# Recognizing a Charged, Ridged Surface: A Minibinder on an Archaeal Exosome Protein

The target is an exosome protein from Candidatus Woesearchaeota, possibly a single domain of it.

Target sequence: MRDVHSVTIRVFAKPEEDASKILEGLKALIPFDLEEEKVKIEVDRALGFNERVIQVFTVRLKKASHTNAFLKFLKEKLGRKQCELLYAQKESRFDEDEFAFFIRALKPAWIEKRNLVLTDSGNCYHIRLQLAAYPRKKEVAMERVKKLFKFDNSRS

The binder is a 74-residue minibinder.

Starting design: EEEEKEQEMALINFLMNLSDEERKKLQKKTKKEIKRELKSYVKEYAKEKGKPYVQISNDFLDDVIFDFVYEPPR

The two are predicted to dock like this:
């Protein structure tokens, strides 16, 4: 039984930033070799009038083995305290129209120190979890979030 | 899908080119209101290019709002 159907991770590289460090950070968020697993990094460019370029890097994980590995890695890097914060904020992080759960990780902390720090603002890696809710009800989605992020006594 | 990507990139370019005054006006609005205005921009962009509007996803709209409206380029 899957908790999520897919994971999408997106990040913007603004003109003044080091796009290669941001891209390496994106790869480092994924605990397996993207090329070996045949997972594409999508690269898109928004070109401004004065040649200022925004690059958009996107990874989409759809296979159960990939989403499970990512979620395990994510929870390990967040630690108990930040997982509990995500659970406490579950109502504000849930999109009822898409049945998705939003997580945002501060970009500088990750690219410079591999420190996974939650943020409520931009300048972040945008992580979107498509929740596996059957039947498609908010209560079922919230049970998935609880299973993912709520601390229990089983030891985590 | 080239049409969706083109319209998404046009939206990013639009947000990058907002004046400080225009950006502050957006920041005072609810997220729902901001999404409506961004969708309206993309619809007009597609119309002016003679192309069909591709519905921009909520997740993309959320991401650009956080990075370009709430935390504007430095």
């Amino acid at each position: 039984m899957r908790d999520v159907h897919s994971v999408t991770i997106r990040v913007f590289a603004k003109p003044e930033e080091d796009a290669s460090k941001i891209l390496e950070g994106l790869k480092a968020l994924i605990p397996f070799d993207l090329e070996e697993e045949k997972v594409k990094i999508e690269v898109d460019r928004a070109l401004g009038f004065n040649e200022r370029v925004i690059q958009v890097f996107t990874v989409r994980l759809k296979k159960a083995s990939h989403t499970n590995a990512f979620l395990k890695f994510l929870k390990e890097k967040l630690g108990r305290k930040q997982c509990e914060l995500l659970y406490a904020q579950k109502e504000s992080r849930f999109d009822e129209d898409e049945f998705a759960f939003f997580i945002r990780a501060l970009k500088p902390a990750w690219i410079e120190k591999r420190n996974l720090v939650l943020t409520d603002s931009g300048n972040c890696y945008h992580i979107r979890l498509q929740l596996a809710a059957y039947p498609r009800k908010k209560e079922v989605a919230m049970e998935r979030v609880k299973k993912l992020f709520k601390f229990d006594n089983s030891r985590s | 899908e080239e049409e969706e990507k083109e319209q998404e990139m046009a939206l990013i370019n639009f947000l990058m080119n907002l004046s400080d005054e225009e950006r502050k006006k957006l920041q005072k609005k609810t997220k729902k209101e901001i999404k409506r205005e961004l969708k309206s921009y993309v619809k007009e962009y597609a119309k002016e290019k003679g192309k069909p509007y591709v519905q921009i996803s909520n997740d993309f709209l959320d991401d650009v709002i956080f990075d370009f409206v709430y935390e504007p380029p430095r």

Structures and binding effects alike are computed here, not measured at the bench.

The starting design meets the target with two helices and its C-terminal tail. Along helix 1, K5 forms salt bridges with the target's E42 and D44, M9 lies over D44, R45, A46 and V56, and I12 and M16 reach the nonpolar I54. Helix 4 carries more of the contact. Its D59 and D63 pair with target arginines, D67 bonds to the loops around K14 and N123, and V64, F66 and F68 supply nonpolar surface. The site is thus mixed: arginines R10, R104 and R128 on one side, acidic E42 and D44 on another, and F12 and I54 between.

Each design below changes two residues of the running best, which is at first the starting design.

## F68W with E71N

F68, on helix 4, sits against the target's F12, K14 and I54. E71, in the tail, makes a backbone hydrogen bond to K14 and rests on G122. The changes are F68W and E71N.

Entry for the F68W, E71N variant of this binder. Predicted verdict: impaired binder. The running best stays as it was. W68 and N71 keep every contact of the residues they replace, so the contacts do not explain the drop. Tryptophan's extra bulk may fit less comfortably, but the two changes cannot be separated here.

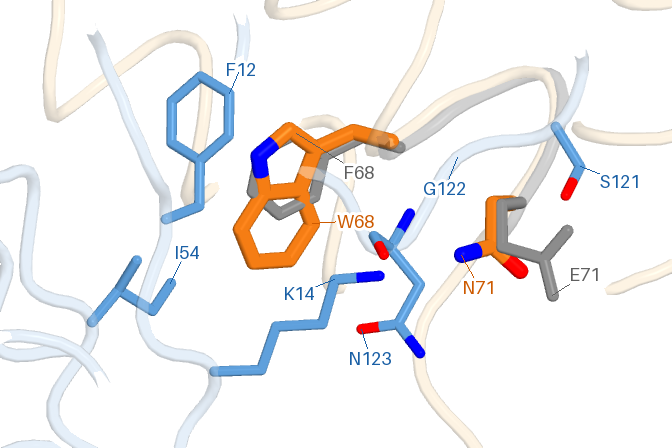
Close-up of F68W and E71N, with the old side chains gray, the new ones orange and target residues F12, K14, I54, S121, G122 and N123 blue. These views use one predicted model apiece and draw its polar contacts as dashes; the text counts only contacts that most of the models share.

## F66W with R74Y

F66, on helix 4, lies against the target's R104, D120 and S121. R74, at the end of the tail, only grazes E16. The changes are F66W and R74Y.

Relative to the running best, F66W and R74Y are predicted to make the interaction with the target weaker, and they are not kept. W66 actually gains contacts, touching H126 and hydrogen-bonding to the backbone of D120 and S121, while the binder's N58 picks up a hydrogen bond to E98. Y74 has no lasting contact. The binder's D63 loses its salt bridge with R104, and that lost charge pairing may be part of the cost.

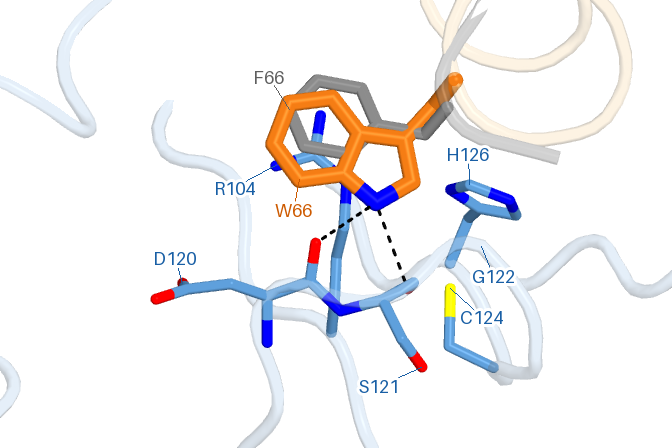
Close-up of F66W beside target residues R104, D120, S121, G122, C124 and H126.

## N13Q with F68W

N13, on helix 1, lightly touches the target's A46, L47 and G48. F68 again covers F12, K14 and I54. The changes are N13Q and F68W.

Once N13Q and F68W are introduced, the binder becomes a much weaker binder by prediction, and the running best is unchanged. Q13 keeps only a light touch on L47. W68 holds the same three neighbors as F68, and the binder's F66 even adds G122, C124 and H126. The contacts do not account for so large a loss. F68W has now been part of two weakened designs, each time with a partner.

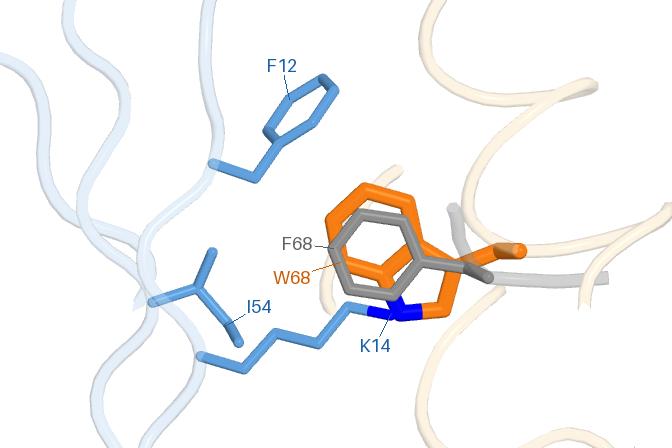
Close-up of F68W against target residues F12, K14 and I54.

## D59E with D67Y

D59, on helix 4, forms a salt bridge with the target's R10 and touches F102 and R128. D67, two turns on, lies against F12 and G122, and it hydrogen-bonds through its backbone to K14 and through its side chain to H126 and the backbone of N123. The changes are D59E and D67Y.

Entry for the D59E, D67Y variant of this binder. Predicted verdict: badly impaired binder. It is set aside. E59 pairs with the target's R10 and R60 and reaches T8, but Y67 keeps only F12 and K14, with no hydrogen bonds. D63 also loses its salt bridge with R104. The missing bonds at position 67 are a likely cause, since tyrosine cannot replace a carboxylate's charge.

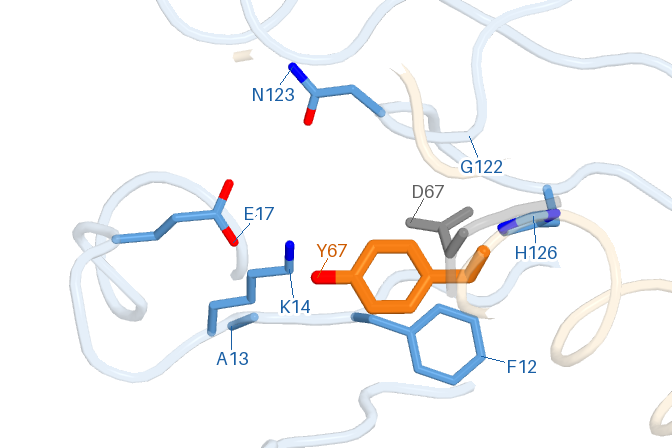
Close-up of D67Y with target residues F12, A13, K14, E17, G122, N123 and H126.

## D59E with P73H

D59 has the contacts just described, and P73, in the tail, only brushes the target's K14. The changes are D59E and P73H.

Relative to the running best, D59E and P73H are predicted to make the interaction with the target neither stronger nor weaker, and the running best stands. E59 forms salt bridges with both R10 and R128 but gives up F102, while H73 sits more firmly against K14. Glutamate keeps the negative charge that the arginines can pair with, which may be why little changes.

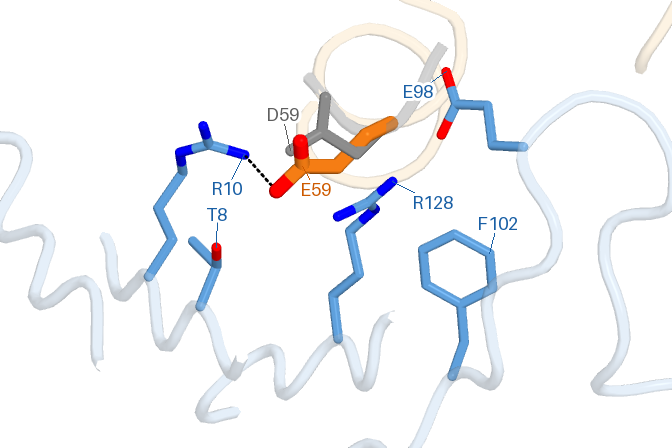
Close-up of D59E among target residues T8, R10, E98, F102 and R128.

## K5R with D67E

K5, near the start of helix 1, pairs with the target's E42 and D44. D67 holds F12, G122, K14, N123 and H126 as before. The changes are K5R and D67E.

Once K5R and D67E are introduced, the binder becomes a weaker binder in the model's estimate, and neither change is carried forward. R5 keeps both salt bridges but comes near the target's K40, a like charge. E67 gains a salt bridge with K14 and keeps its bond to H126, yet loses the bond to N123's backbone. Glutamate's longer side chain may be a poorer match for this spot than aspartate's.

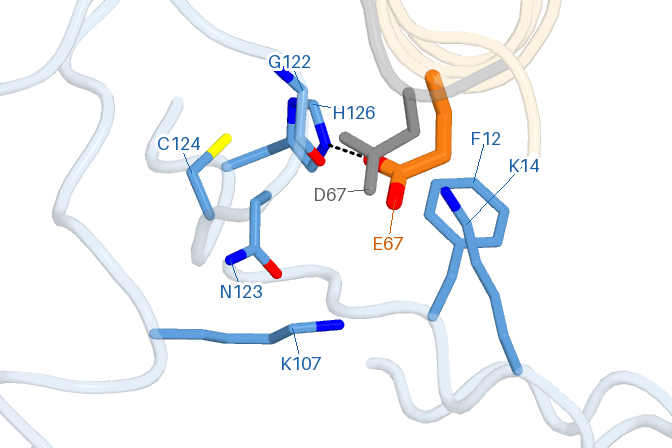
Close-up of D67E near target residues F12, K14, K107, G122, N123, C124 and H126.

## I12V with F66L

I12, on helix 1, touches the target's F12, A46 and I54. F66, on helix 4, lies against R104, D120 and S121. The changes are I12V and F66L.

Entry for the I12V, F66L variant of this binder. Predicted verdict: improved binder. Both changes are kept, and this becomes the running best. V12 retains A46 and I54 but not F12. L66 retains R104 and S121 and swaps D120 for H126. Since the larger tryptophan at 66 came with a loss, a compact nonpolar side chain may suit this spot, though I12V could share the credit.

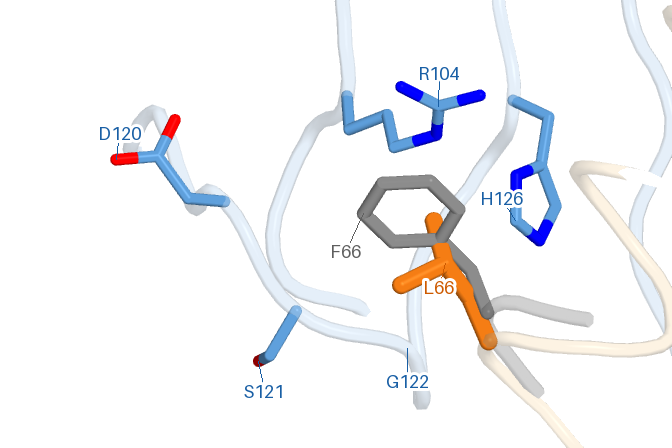
Close-up of F66L against target residues R104, D120, S121, G122 and H126.

## F14Y with P52G

F14, on helix 1, and P52, in a loop, have no lasting contact with the target. The changes are F14Y and P52G.

Relative to the running best, F14Y and P52G are predicted to make the interaction with the target neither stronger nor weaker, so they are not adopted. Y14 and G52 make no lasting contact either. Lying away from the interface, they probably have little direct influence on it.

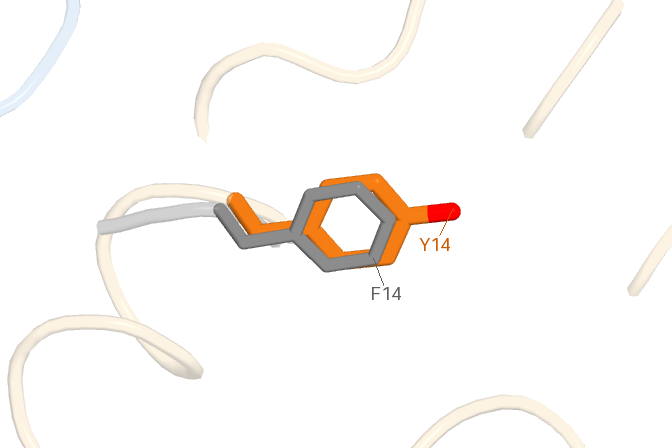
Close-up of F14Y, where no target residue is near enough to be drawn.

## F60Y with F68A

F60, on helix 4, rests on the target's R10, and F68 still covers F12, K14 and I54. The changes are F60Y and F68A.

Once F60Y and F68A are introduced, the binder is expected to become a far weaker binder, and the running best remains. Y60 stays on R10, but A68 has no lasting contact at all. Elsewhere N13 gains a hydrogen bond to A46's backbone, while K5 loses its salt bridge with E42. Alanine is probably too small to replace the nonpolar contact that phenylalanine provides.

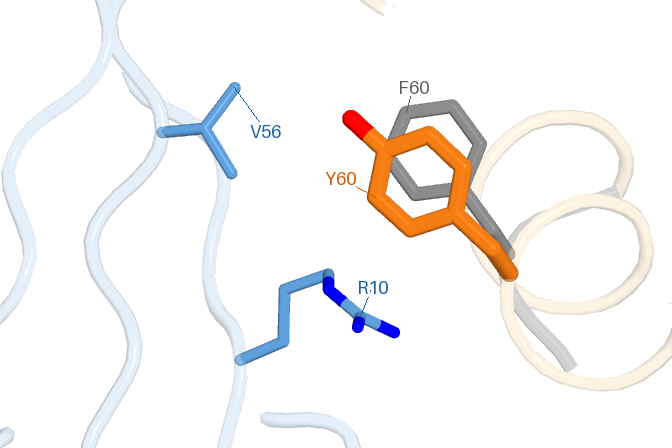
Close-up of F60Y beside target residues R10 and V56.

## D62P with E71A

D62, on helix 4, lightly touches the target's R104. E71 makes its backbone hydrogen bond to K14 and rests on G122. The changes are D62P and E71A.

Entry for the D62P, E71A variant of this binder. Predicted verdict: impaired binder. It is dropped. P62 touches R104 as lightly as before, and A71 keeps only a faint contact with K14. N58 gains a hydrogen bond to E98, and M16 leaves R52. Proline generally disturbs a helix, which may contribute, although the loss at 71 came with it.

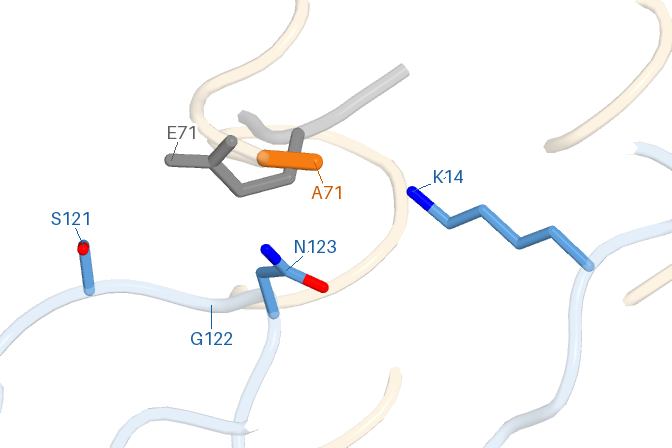
Close-up of E71A near target residues K14, S121, G122 and N123.

## F60I with L66R

F60 rests on the target's R10, and L66 lies against R104, S121 and H126. The changes are F60I and L66R.

Relative to the running best, F60I and L66R are predicted to make the interaction with the target much weaker, and the running best is retained. The modeled placement is too uncertain for new contacts to be read from it. One plausible cause is that R66 brings positive charge toward the target's R104.

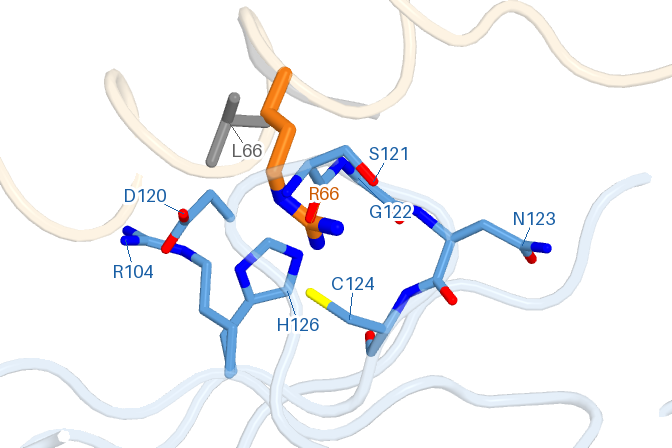
Close-up of L66R, laid onto the earlier design's pose, with target residues R104, D120, S121, G122, N123, C124 and H126.

## V64S with P72H

V64, on helix 4, sits on the target's F12, and P72, in the tail, skims K14. The changes are V64S and P72H.

Once V64S and P72H are introduced, the binder becomes a far weaker binder, according to the prediction, and neither change is kept. S64 only skims F12, and H72 has no lasting contact. D67 loses its bond to N123's backbone, despite a new salt bridge from D59 to R128. Serine, small and polar, is probably a poor partner for the aromatic F12.

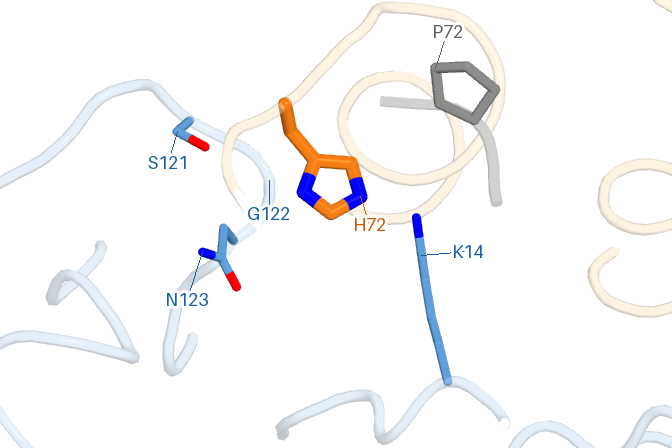
Close-up of P72H, with the old binder laid onto the new pose and target residues K14, S121, G122 and N123.

## M16F with D59S

M16, on helix 1, now touches the target's R52 and I54. D59 forms its salt bridge with R10 and lies against F102 and R128. The changes are M16F and D59S.

Entry for the M16F, D59S variant of this binder. Predicted verdict: improved binder. Both changes carry forward into a new running best. F16 lies against P15 and I54 instead of R52 and I54. S59 keeps F102 but gives up R10 and R128, and E71 loses its backbone bond to K14. The larger aromatic side chain at 16 may add useful nonpolar contact, though the pair was tested only together.

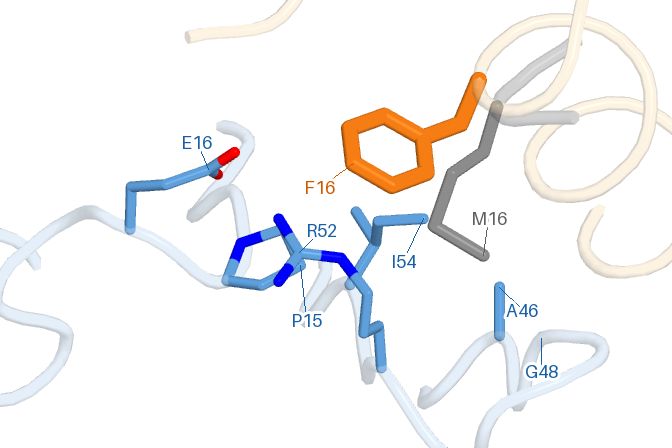
Close-up of M16F with target residues P15, E16, A46, G48, R52 and I54.

## K5R with S59K

K5 pairs with the target's E42 and D44, and S59 touches F102. The changes are K5R and S59K.

Relative to the running best, K5R and S59K are predicted to make the interaction with the target weaker, and they are not kept. R5 pairs with D44 only, adding a hydrogen bond to V43's backbone. K59 reaches F102 and R128 but sits near R104, and V12 loses A46 and I54. A positive charge at 59, among target arginines, is a likely source of trouble.

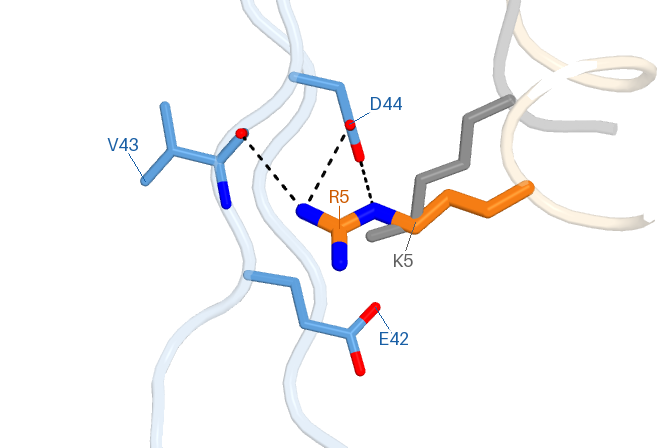
Close-up of K5R beside target residues E42, V43 and D44.

## F60D with D63T

F60 rests on the target's R10. D63, on helix 4, forms salt bridges with R10 and R104, hydrogen-bonds to H126 and touches F12. The changes are F60D and D63T.

Once F60D and D63T are introduced, the binder is predicted to become a far weaker binder, and the running best holds. D60 gains a salt bridge with R10, as does the binder's E8. T63 still touches F12 and H126 but has neither salt bridge nor hydrogen bond. Threonine carries no charge to offer the arginines, and the new pairings apparently do not compensate.

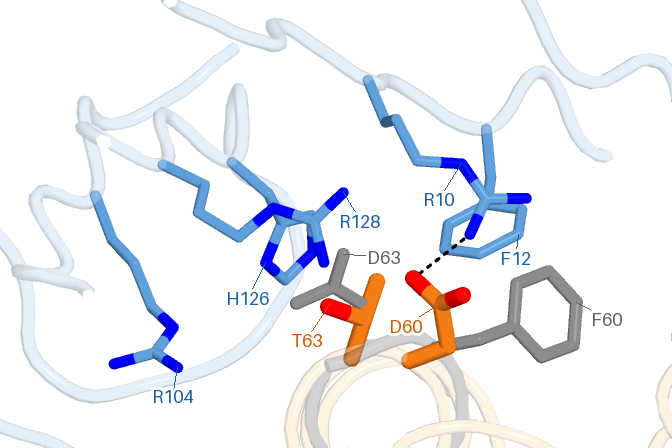
Close-up of D63T and F60D among target residues R10, F12, R104, H126 and R128.

## K5R with R74Q

K5 holds the target's E42 and D44, and R74 now lies against E16. The changes are K5R and R74Q.

Entry for the K5R, R74Q variant of this binder. Predicted verdict: equivalent binder. The running best is left alone. R5 keeps the salt bridge with D44 but not E42, Q74 stays on E16, and F16 adds R52. Arginine preserves the positive charge at position 5, which may explain the small effect.

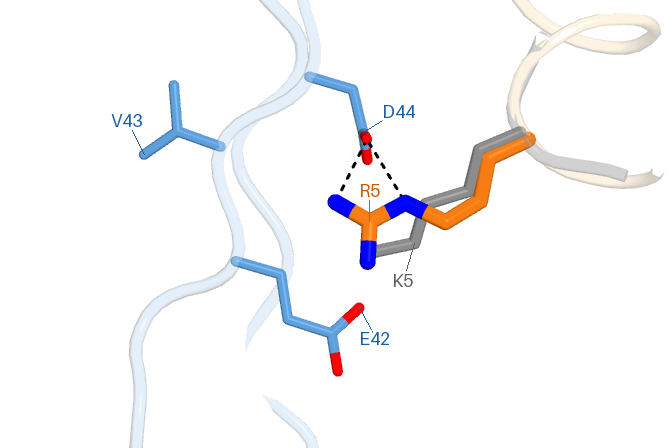
Close-up of K5R in this second pairing, with target residues E42, V43 and D44.

## N13A with E71Y

N13 lightly touches the target's A46, L47 and G48, and E71 rests on G122 and N123. The changes are N13A and E71Y.

Relative to the running best, N13A and E71Y are predicted to make the interaction with the target neither stronger nor weaker, so neither is adopted. A13 still touches A46 and L47 lightly. Y71 keeps its neighbors, bonds to N123 and restores the backbone bond to K14. Why these additions bring no predicted gain is not clear from the contacts.

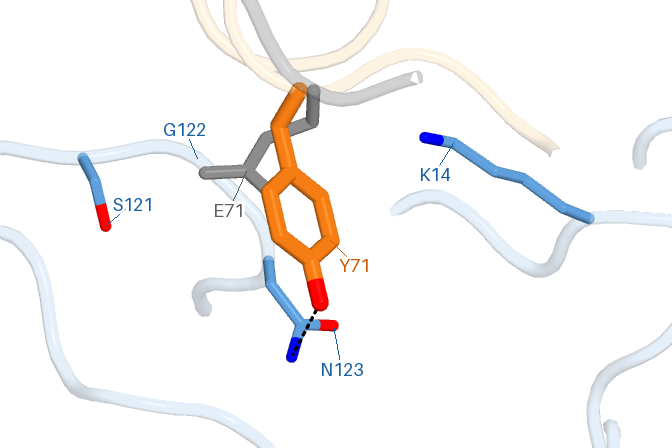
Close-up of E71Y near target residues K14, S121, G122 and N123.

## D62N with R74Q

D62 sits near the target's D95, a like charge, and R74 lies against E16. The changes are D62N and R74Q.

Once D62N and R74Q are introduced, the binder becomes neither a tighter nor a weaker binder, as far as the model can tell, and the running best is unchanged. N62 removes the like-charge approach and lightly touches R104, while Q74 loses its lasting contact. Both positions lie at the margin of the contact, so small effects are unsurprising.

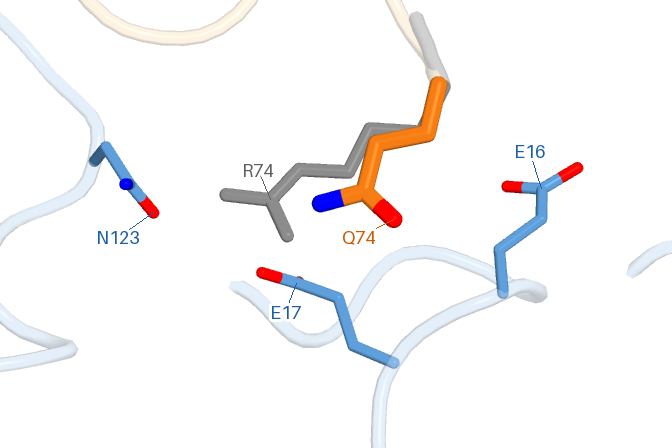
Close-up of R74Q with target residues E16, E17 and N123.

## The best design overall

The best design by prediction is the one carrying I12V, F66L, M16F and D59S. It is predicted to bind better than the starting design.

Final design: EEEEKEQEMALVNFLFNLSDEERKKLQKKTKKEIKRELKSYVKEYAKEKGKPYVQISNSFLDDVILDFVYEPPR

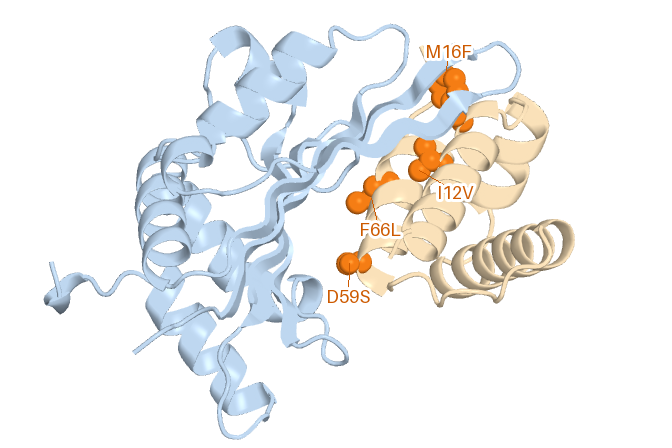
The whole final complex, with the target pale blue, the binder pale orange and the side chains that differ from the start shown as orange spheres.

## What this target wants from a binder

The predictions favor a helix 4 that combines acids with nonpolar side chains. Position 63 appears to need an acid facing R10 and R104, and position 67 favors aspartate over tyrosine or glutamate, with bonds to K14, N123 and H126. Positions 64 and 68 favor valine and phenylalanine against F12; serine at 64, and alanine or tryptophan at 68, appeared only in weakened designs. Position 66 favors leucine, and both tryptophan and arginine there came with losses. Position 60 is best left as phenylalanine on R10, though its replacements were never tested alone.

On helix 1, position 5 wants a positive charge facing E42 and D44, and lysine or arginine may serve. Valine at 12 and phenylalanine at 16 belong to the best design, beside A46, P15 and I54. Position 59 tolerates aspartate, glutamate or serine, but lysine there looks unwise so near the arginines. The tail, at 71 and 74, seems more forgiving.

What to avoid, then, is positive charge facing R104, loss of the acids at 63 and 67, and polar or undersized side chains against F12. Because changes came in pairs, each of these lessons is a lean rather than a proof.